Biochemist: The target is the ribosome assembly RNA-binding protein YhbY from Eubacteriales: MLNSKQRAYLMKMASSISPIFQIGKSSLTSEIIEAVDAALEKRELIKISVLKNCADDPKELSEMIAERTRSQVVQVIGKKIVLFRVSKKKPVIELPKT

The starting binder is a nanobody: QVQLQESGGGLVQPGGSLRLSCAASGSTSSINSMGWYRQAPGKQREQVATIYSVGIINYADSVKGRFTISRDNAKNTVYLQMNSLKPEDTAVYYCNAATEISRYHLESSWGQGTQVTVSS

This is the structural model for those sequences.
Amino acid sequence: MLNSKQRAYLMKMASSISPIFQIGKSSLTSEIIEAVDAALEKRELIKISVLKNCADDPKELSEMIAERTRSQVVQVIGKKIVLFRVSKKKPVIELPKT
Amino acid sequence: QVQLQESGGGLVQPGGSLRLSCAASGSTSSINSMGWYRQAPGKQREQVATIYSVGIINYADSVKGRFTISRDNAKNTVYLQMNSLKPEDTAVYYCNAATEISRYHLESSWGQGTQVTVSS
């Protein structure tokens, strides 16, 4: 569980990162969950765009993705979702200590 | 640092078909996605279809069901099969590749564009 200091740190990092893929009309699929899981393991912090033709609310979508991938929602702003999960193999993001 | 070479544009009658190709060369191992955008005169460039290295595909609503994007990983080439073409599909079509330049940053590369004209 991220505390407020850790969340603010991740939000600052996320302001400059590129979205890695987009969720469109088909919304969540098993392929998307697998892609998010692999991206979190590789990068720990990712940004996903939600396309205009996706009927699902980005906030609700972020919660479903986080549950399925066991990740934390860092931020939802407009059509952008930011997720965080510590990598099992190669952790690189050092969160501020409590 | 990828170079994109487009081919396959041209003039076609309404209802016709075209197949666009885009071959990537250079630092192709860092490609996160490839896709097609189009720009008609007086309009903004719009996404048509994108395929991500992880297999996710997105289409614009205006082309879904008529256009199909596919990828040949051995050739680092993506294709856009364009069926049931309409005059409103007339545009310059640009290939795009998004490549990883660092862990958190992508950079776009663009082709020169290929004209597709659907004339009545």

How does it sit?

Structural biologist: All structures here are modeled, so every binding effect is a prediction, not a measurement. Numbering runs sequentially along each chain, not by an antibody scheme. CDR2 lies against the target's Phe21–Gln22 strand and the helix carrying Ile32 and Ala35. CDR1 reaches target Ile20. CDR3 runs along target Ser16 to Ser18, and its Glu100 forms salt bridges with target Lys42 and Arg43. This design is our first baseline.

Biochemist: The first step makes Y52S and Y59R in CDR2. Is the variant predicted to bind more strongly?

Structural biologist: No, it appears far weaker, with no reliable pose, so the baseline stands. Binder Tyr52 rests on target Ile20 and Phe21 and hydrogen-bonds to Gln22, while Tyr59 only grazes target Asn53. Losing the Tyr52 ring is the likelier cause, though the mutations come together.

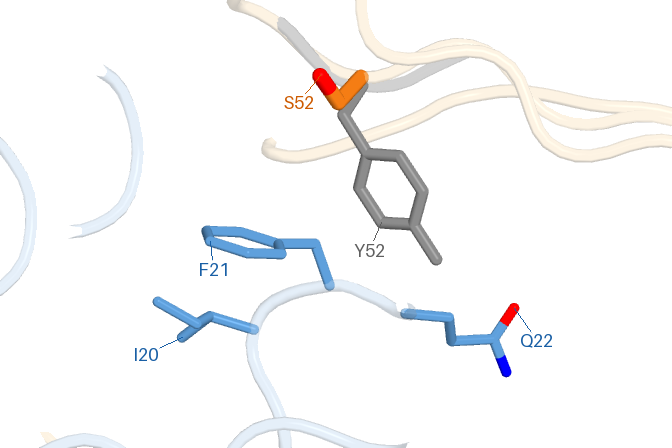
Y52S overlaid on the baseline pose near target Ile20, Phe21 and Gln22, with the old side chain gray, the new orange and target residues blue. Each close-up shows one of several predicted models, with close polar atoms joined by dashes; the discussion ignores those that don't recur across predictions.

Biochemist: How do Y52R and V54I, also in CDR2, compare with the baseline?

Structural biologist: They probably underperform it badly, with no credible pose, and are dropped. Arginine brings charge to the greasy surface Tyr52 covers, and isoleucine adds bulk where Val54 meets target Ala35. Either could hurt.

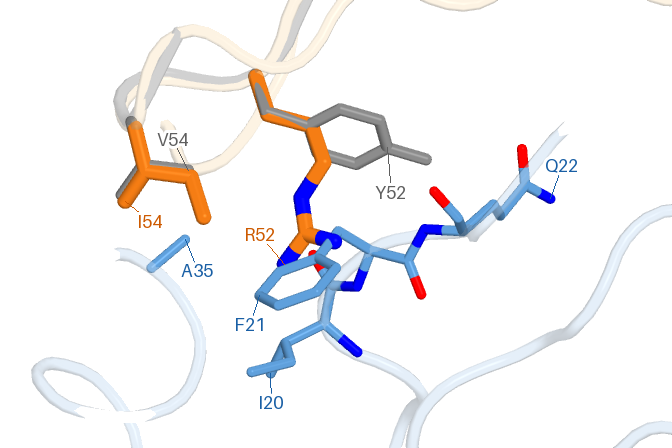
Y52R and V54I overlaid on the baseline pose near target Ile20, Phe21, Gln22 and Ala35.

Biochemist: Y52E with Y104R in CDR3: stronger or weaker?

Structural biologist: Much weaker, by prediction, and neither is kept. Binder Tyr104 lies against target Met13, Ile17, Arg43 and Leu45. Charges replace both well-packed rings, which may explain why no convincing pose emerges.

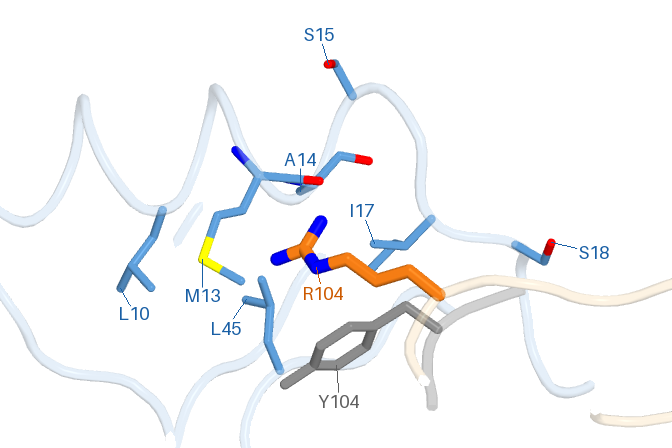
Y104R overlaid on the baseline pose near target Met13, Ile17 and Leu45.

Biochemist: How does N32Y with S33T, in CDR1, stack up against the baseline?

Structural biologist: Far behind it in the model, so both are discarded. Binder Asn32 hydrogen-bonds to the backbone of target Ile20, and Ser33 has no consistent contact. The variant lacks a dependable pose, so the cause is unclear.

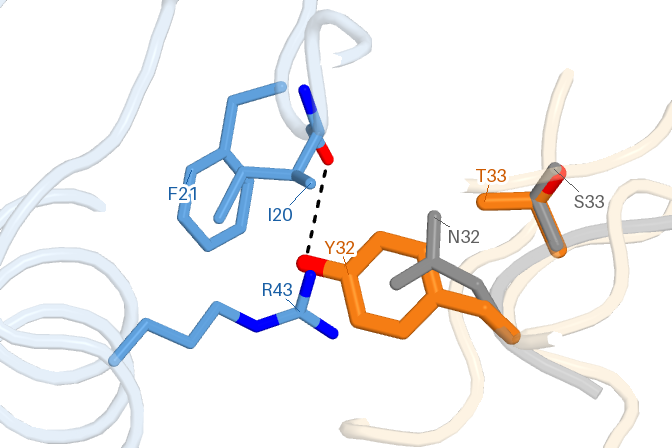
N32Y and S33T near target Ile20, Phe21 and Arg43.

Biochemist: Is binding lower or higher after I56A and N58M in CDR2?

Structural biologist: Predicted higher, and both enter the baseline. Binder Ile56 touches target Phe21 and Ile32, whereas the smaller alanine sits against Glu31 and Ile32. Met58 gives up asparagine's hydrogen bond to the target's Gln22 backbone, keeps Leu51 and adds Ser27. Several framework contacts shift too, so the pair may let the nanobody settle more snugly.

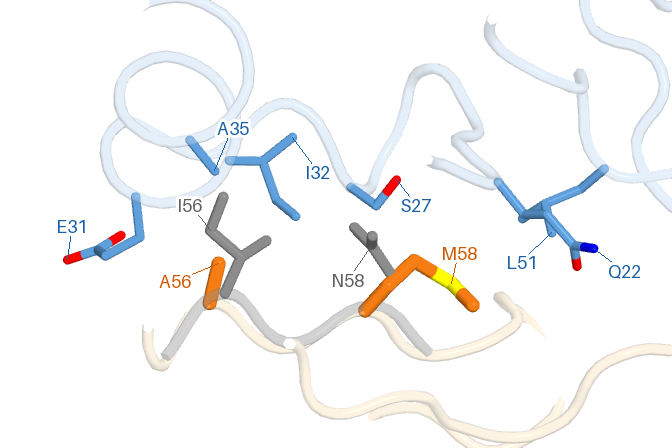
N58M and I56A, with the old binder overlaid on the new pose, near target Gln22, Ser27, Glu31, Ile32 and Leu51.

Biochemist: Are I57L in CDR2 and Y104F predicted to strengthen binding?

Structural biologist: No, binding appears weaker, and the baseline holds. Binder position 57 only brushes target Ile32 either way. Phe104 still meets target Met13, Ile17 and Leu45, but loses tyrosine's packing and hydrogen bond with Arg43. The missing hydroxyl may matter, though I57L could contribute.

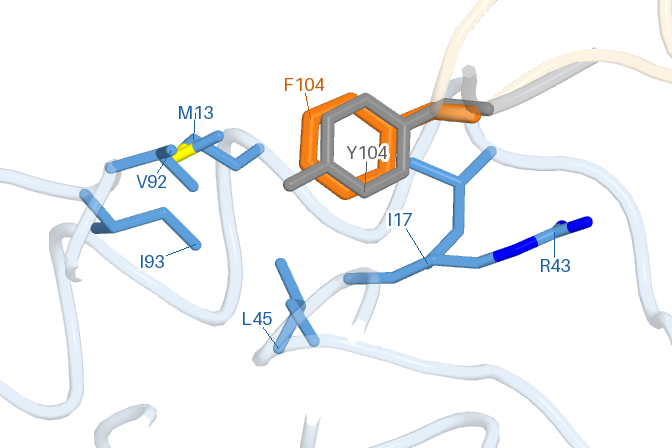
Y104F near target Met13, Ile17, Arg43 and Leu45.

Biochemist: How do A56V and Y104E compare with the baseline?

Structural biologist: They probably fall far short, with no trustworthy pose, and are set aside. Glutamate puts charge into the largely nonpolar patch around Tyr104. Valine enlarges position 56 against the target helix, but isoleucine fits there in the starting design, so I suspect the glutamate more.

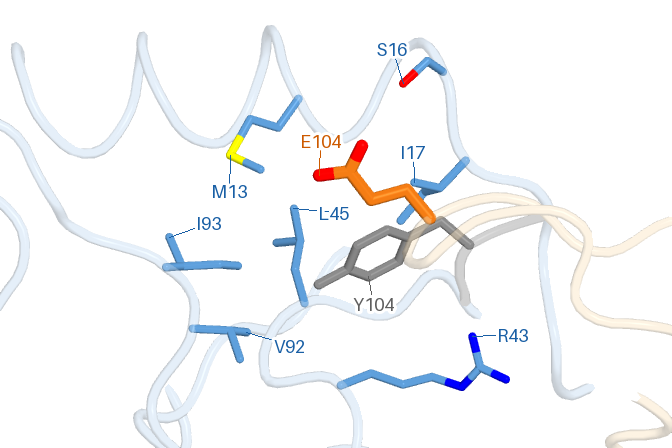
Y104E near target Met13, Ile17, Arg43 and Leu45.

Biochemist: N32F with I57T: stronger or weaker?

Structural biologist: Stronger, the model says, and both carry forward. Binder Phe32 trades the backbone hydrogen bond for packing against target Ile20 and Phe21, a natural match for an aromatic ring. Thr57 stays peripheral, while Tyr52 gains contact with target Ile32. The added nonpolar contact plausibly helps, but neither mutation is isolated.

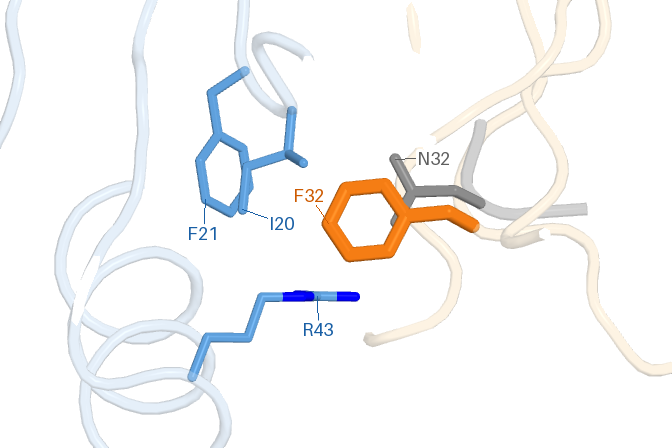
N32F near target Ile20, Phe21 and Arg43.

Biochemist: Where does Y52D with L106W, in CDR3, stand against the baseline?

Structural biologist: Far behind in predicted binding, with no settled pose, so neither stays. Aspartate cannot cover target Phe21 and Ile32 as Tyr52 does. Tryptophan may also crowd the spot where Leu106 meets target Ser18 and Ile20.

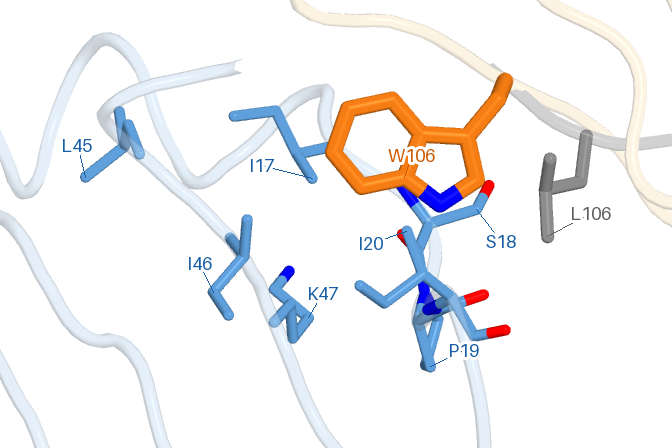
L106W near target Ser18, Pro19 and Ile20.

Biochemist: Is binding lower or higher after F32Y and R103D in CDR3?

Structural biologist: Much lower in the model, which finds no reliable pose, and the baseline remains. Binder Arg103 hydrogen-bonds with target Lys42 and Arg43, and aspartate shortens it and reverses its charge. Tyr32 adds a hydroxyl to the ring lying on target Ile20 and Phe21. Tyrosine here also accompanies a large loss with S33T, so it is suspect.

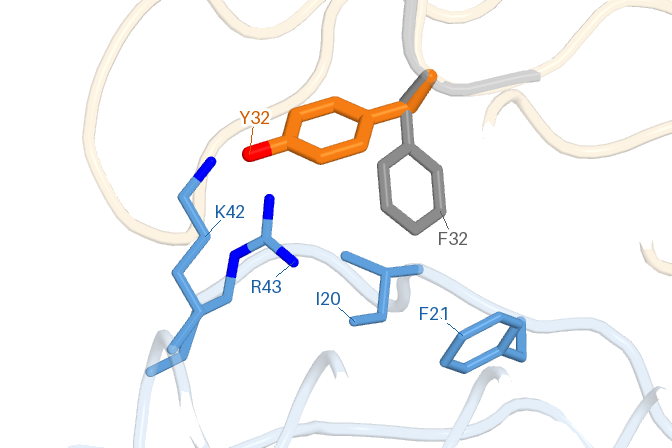
F32Y overlaid on the baseline pose near target Ile20, Phe21, Lys42 and Arg43.

Biochemist: Is the variant with F32N and R103I predicted to bind more strongly?

Structural biologist: No, it appears comparable, and we keep the baseline. Binder Asn32 swaps ring packing for its original bond to the target's Ile20 backbone. Ile103 loses the bond to target Lys42, but keeps its backbone bond to Arg43 and packs against that residue. Neither Phe32 nor Arg103 seems essential, although opposing effects could cancel.

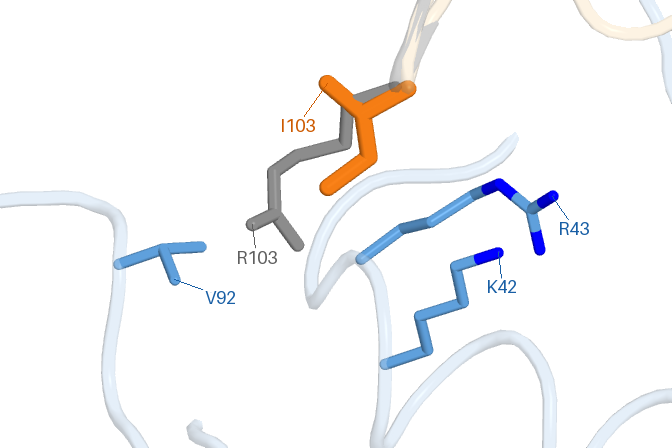
R103I near target Lys42, Arg43 and Val92.

Biochemist: How do M58Q and Y104T measure up to the baseline?

Structural biologist: They probably underperform it by a wide margin and are left behind. Binder Gln58 hydrogen-bonds to target Ser27 but abandons Leu51. Thr104 keeps target Ile17 and the backbone bond to Ser18, yet loses Met13, Arg43 and Leu45. The polar contacts apparently cannot repay so much lost packing.

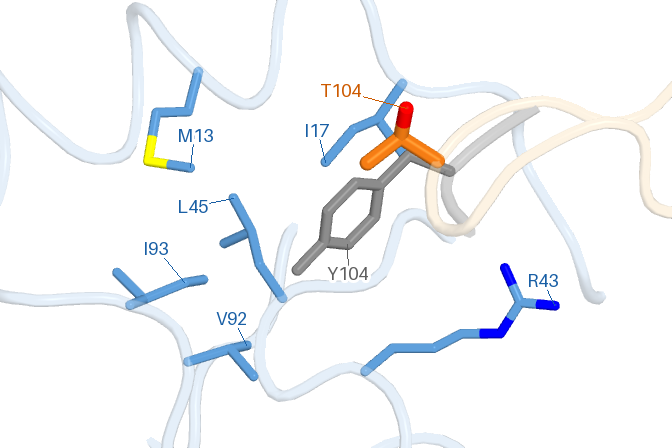
Y104T near target Met13, Ile17, Arg43 and Leu45.

Biochemist: F32I with T57S: stronger or weaker?

Structural biologist: Predicted weaker, so the baseline is unchanged. Isoleucine at binder position 32 reaches target Ile20 but not Phe21, and Ser57 remains marginal. Isoleucine offers neither phenylalanine's reach nor asparagine's hydrogen bond, which could explain the drop.

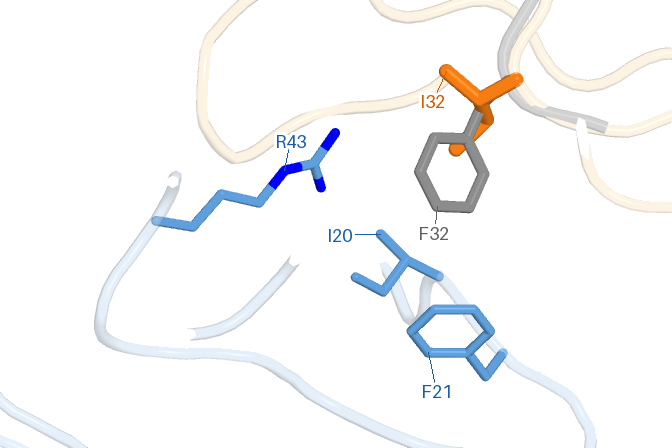
F32I near target Ile20, Phe21 and Arg43.

Biochemist: How do F32A and A56G stack up?

Structural biologist: Behind the baseline, by prediction, and both are dropped. Binder Ala32 makes no lasting contact. Gly56 gains a backbone hydrogen bond to target Glu31 but loses alanine's packing on Glu31 and Ile32. Both mutations remove nonpolar surface, probably to the design's cost.

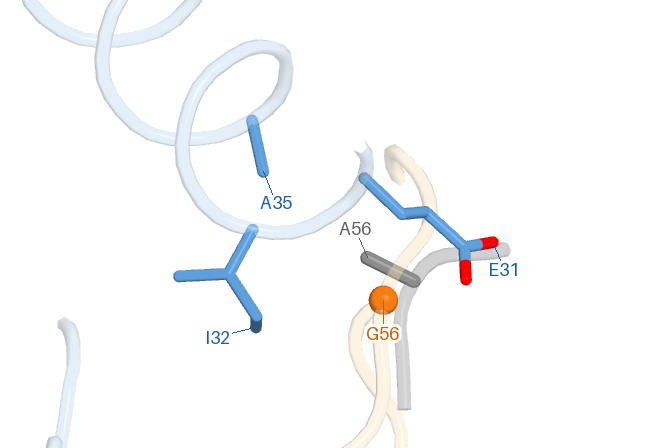
A56G near target Glu31, Ile32 and Ala35.

Biochemist: Is binding lower or higher after V54T and H105N in CDR3?

Structural biologist: It is expected to be higher, and both join the baseline. Binder Thr54, shaped like valine, still rests on target Ala35. His105 hydrogen-bonds to the target's Ser16 backbone, while Asn105 also engages that of Ser18, an amide suiting this exposed loop. Met58 gains target Ile23, but Tyr104 loses Leu45 and its hydrogen bonds to Ser18 and Arg43. With such mixed changes, the contacts only partly explain the gain.

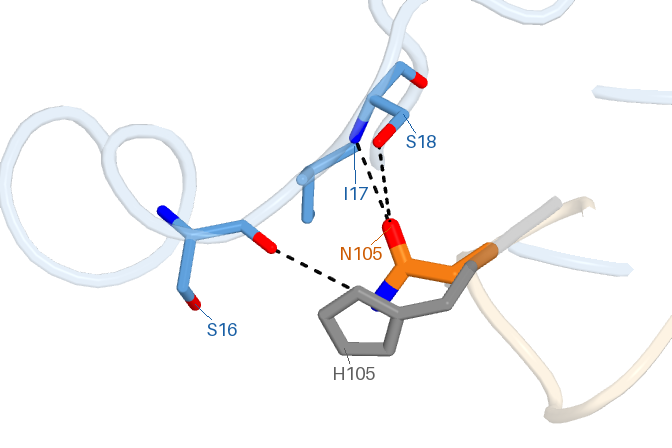
H105N near target Ser16, Ile17 and Ser18.

Biochemist: Are F32W and M58N predicted to improve binding?

Structural biologist: No, it appears about the same, so the baseline stays. Binder Trp32 both covers target Ile20 and Phe21 and hydrogen-bonds to the Ile20 backbone, so size alone is unlikely to explain tyrosine's trouble there. Asn58 exchanges methionine's packing on target Ile23, Ser27, Ile32 and Leu51 for bonds to Ser27 and the Gln22 backbone. Tyr104 regains its hydrogen bonds, while Arg103 and Asn105 shed contacts. Gains and losses may balance.

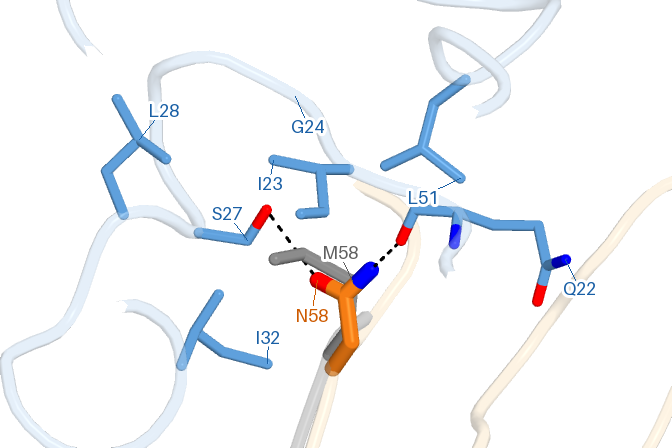
M58N near target Gln22, Ile23, Ser27, Ile32 and Leu51.

Biochemist: How do T57M and M58D compare with the baseline?

Structural biologist: They probably underperform it, and neither is adopted. Binder Met57 hardly touches the target. Asp58 hydrogen-bonds to target Ser27 and still meets Ile32, but loses Ile23 and Leu51, and Tyr52 loses its bond to the Gln22 backbone. A charge may sit poorly among these nonpolar neighbors.

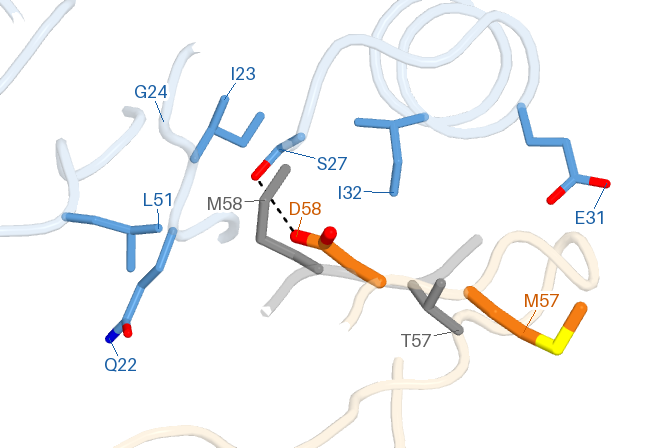
M58D and T57M near target Gln22, Ile23, Ser27, Ile32 and Leu51.

Biochemist: Which design comes out best overall?

Structural biologist: The one carrying N32F, V54T, I56A, I57T, N58M and H105N. It is predicted to bind far better than the start, with a confidently modeled interface.

Its sequence is: QVQLQESGGGLVQPGGSLRLSCAASGSTSSIFSMGWYRQAPGKQREQVATIYSTGATMYADSVKGRFTISRDNAKNTVYLQMNSLKPEDTAVYYCNAATEISRYNLESSWGQGTQVTVSS

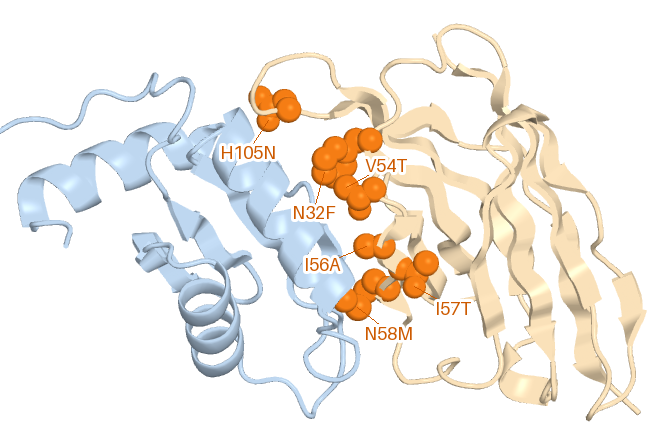
The final complex, with the target pale blue, the binder pale orange and side chains that differ from the start as orange spheres.

Biochemist: So what does this target want from a binder?

Structural biologist: The predictions favor nonpolar packing edged with hydrogen bonds to the target's backbone, although paired mutations leave each preference an inference. Binder Tyr52 spans target Phe21 and Ile32 and bonds to Gln22, while Tyr104 lies on Ile17 and Arg43. Every variant replacing either tyrosine fares worse.

At binder position 32, the models favor phenylalanine over target Ile20 and Phe21, with tryptophan or asparagine workable in some combinations. Against the target helix, they favor compact Thr54 and Ala56, with Met58 reaching Ile23 and Leu51, while position 57 hardly engages. In CDR3, they favor Asn105 along the target's Ser16–Ser18 backbone and Leu106 on Ile20. Glu100 keeps its salt bridges to target Lys42 and Arg43, though it is never varied, and position 103 can accept isoleucine in place of arginine.

The predictions argue against small or charged residues at binder positions 52 and 104 and, more tentatively, against tyrosine, isoleucine or alanine at 32 and aspartate at 58.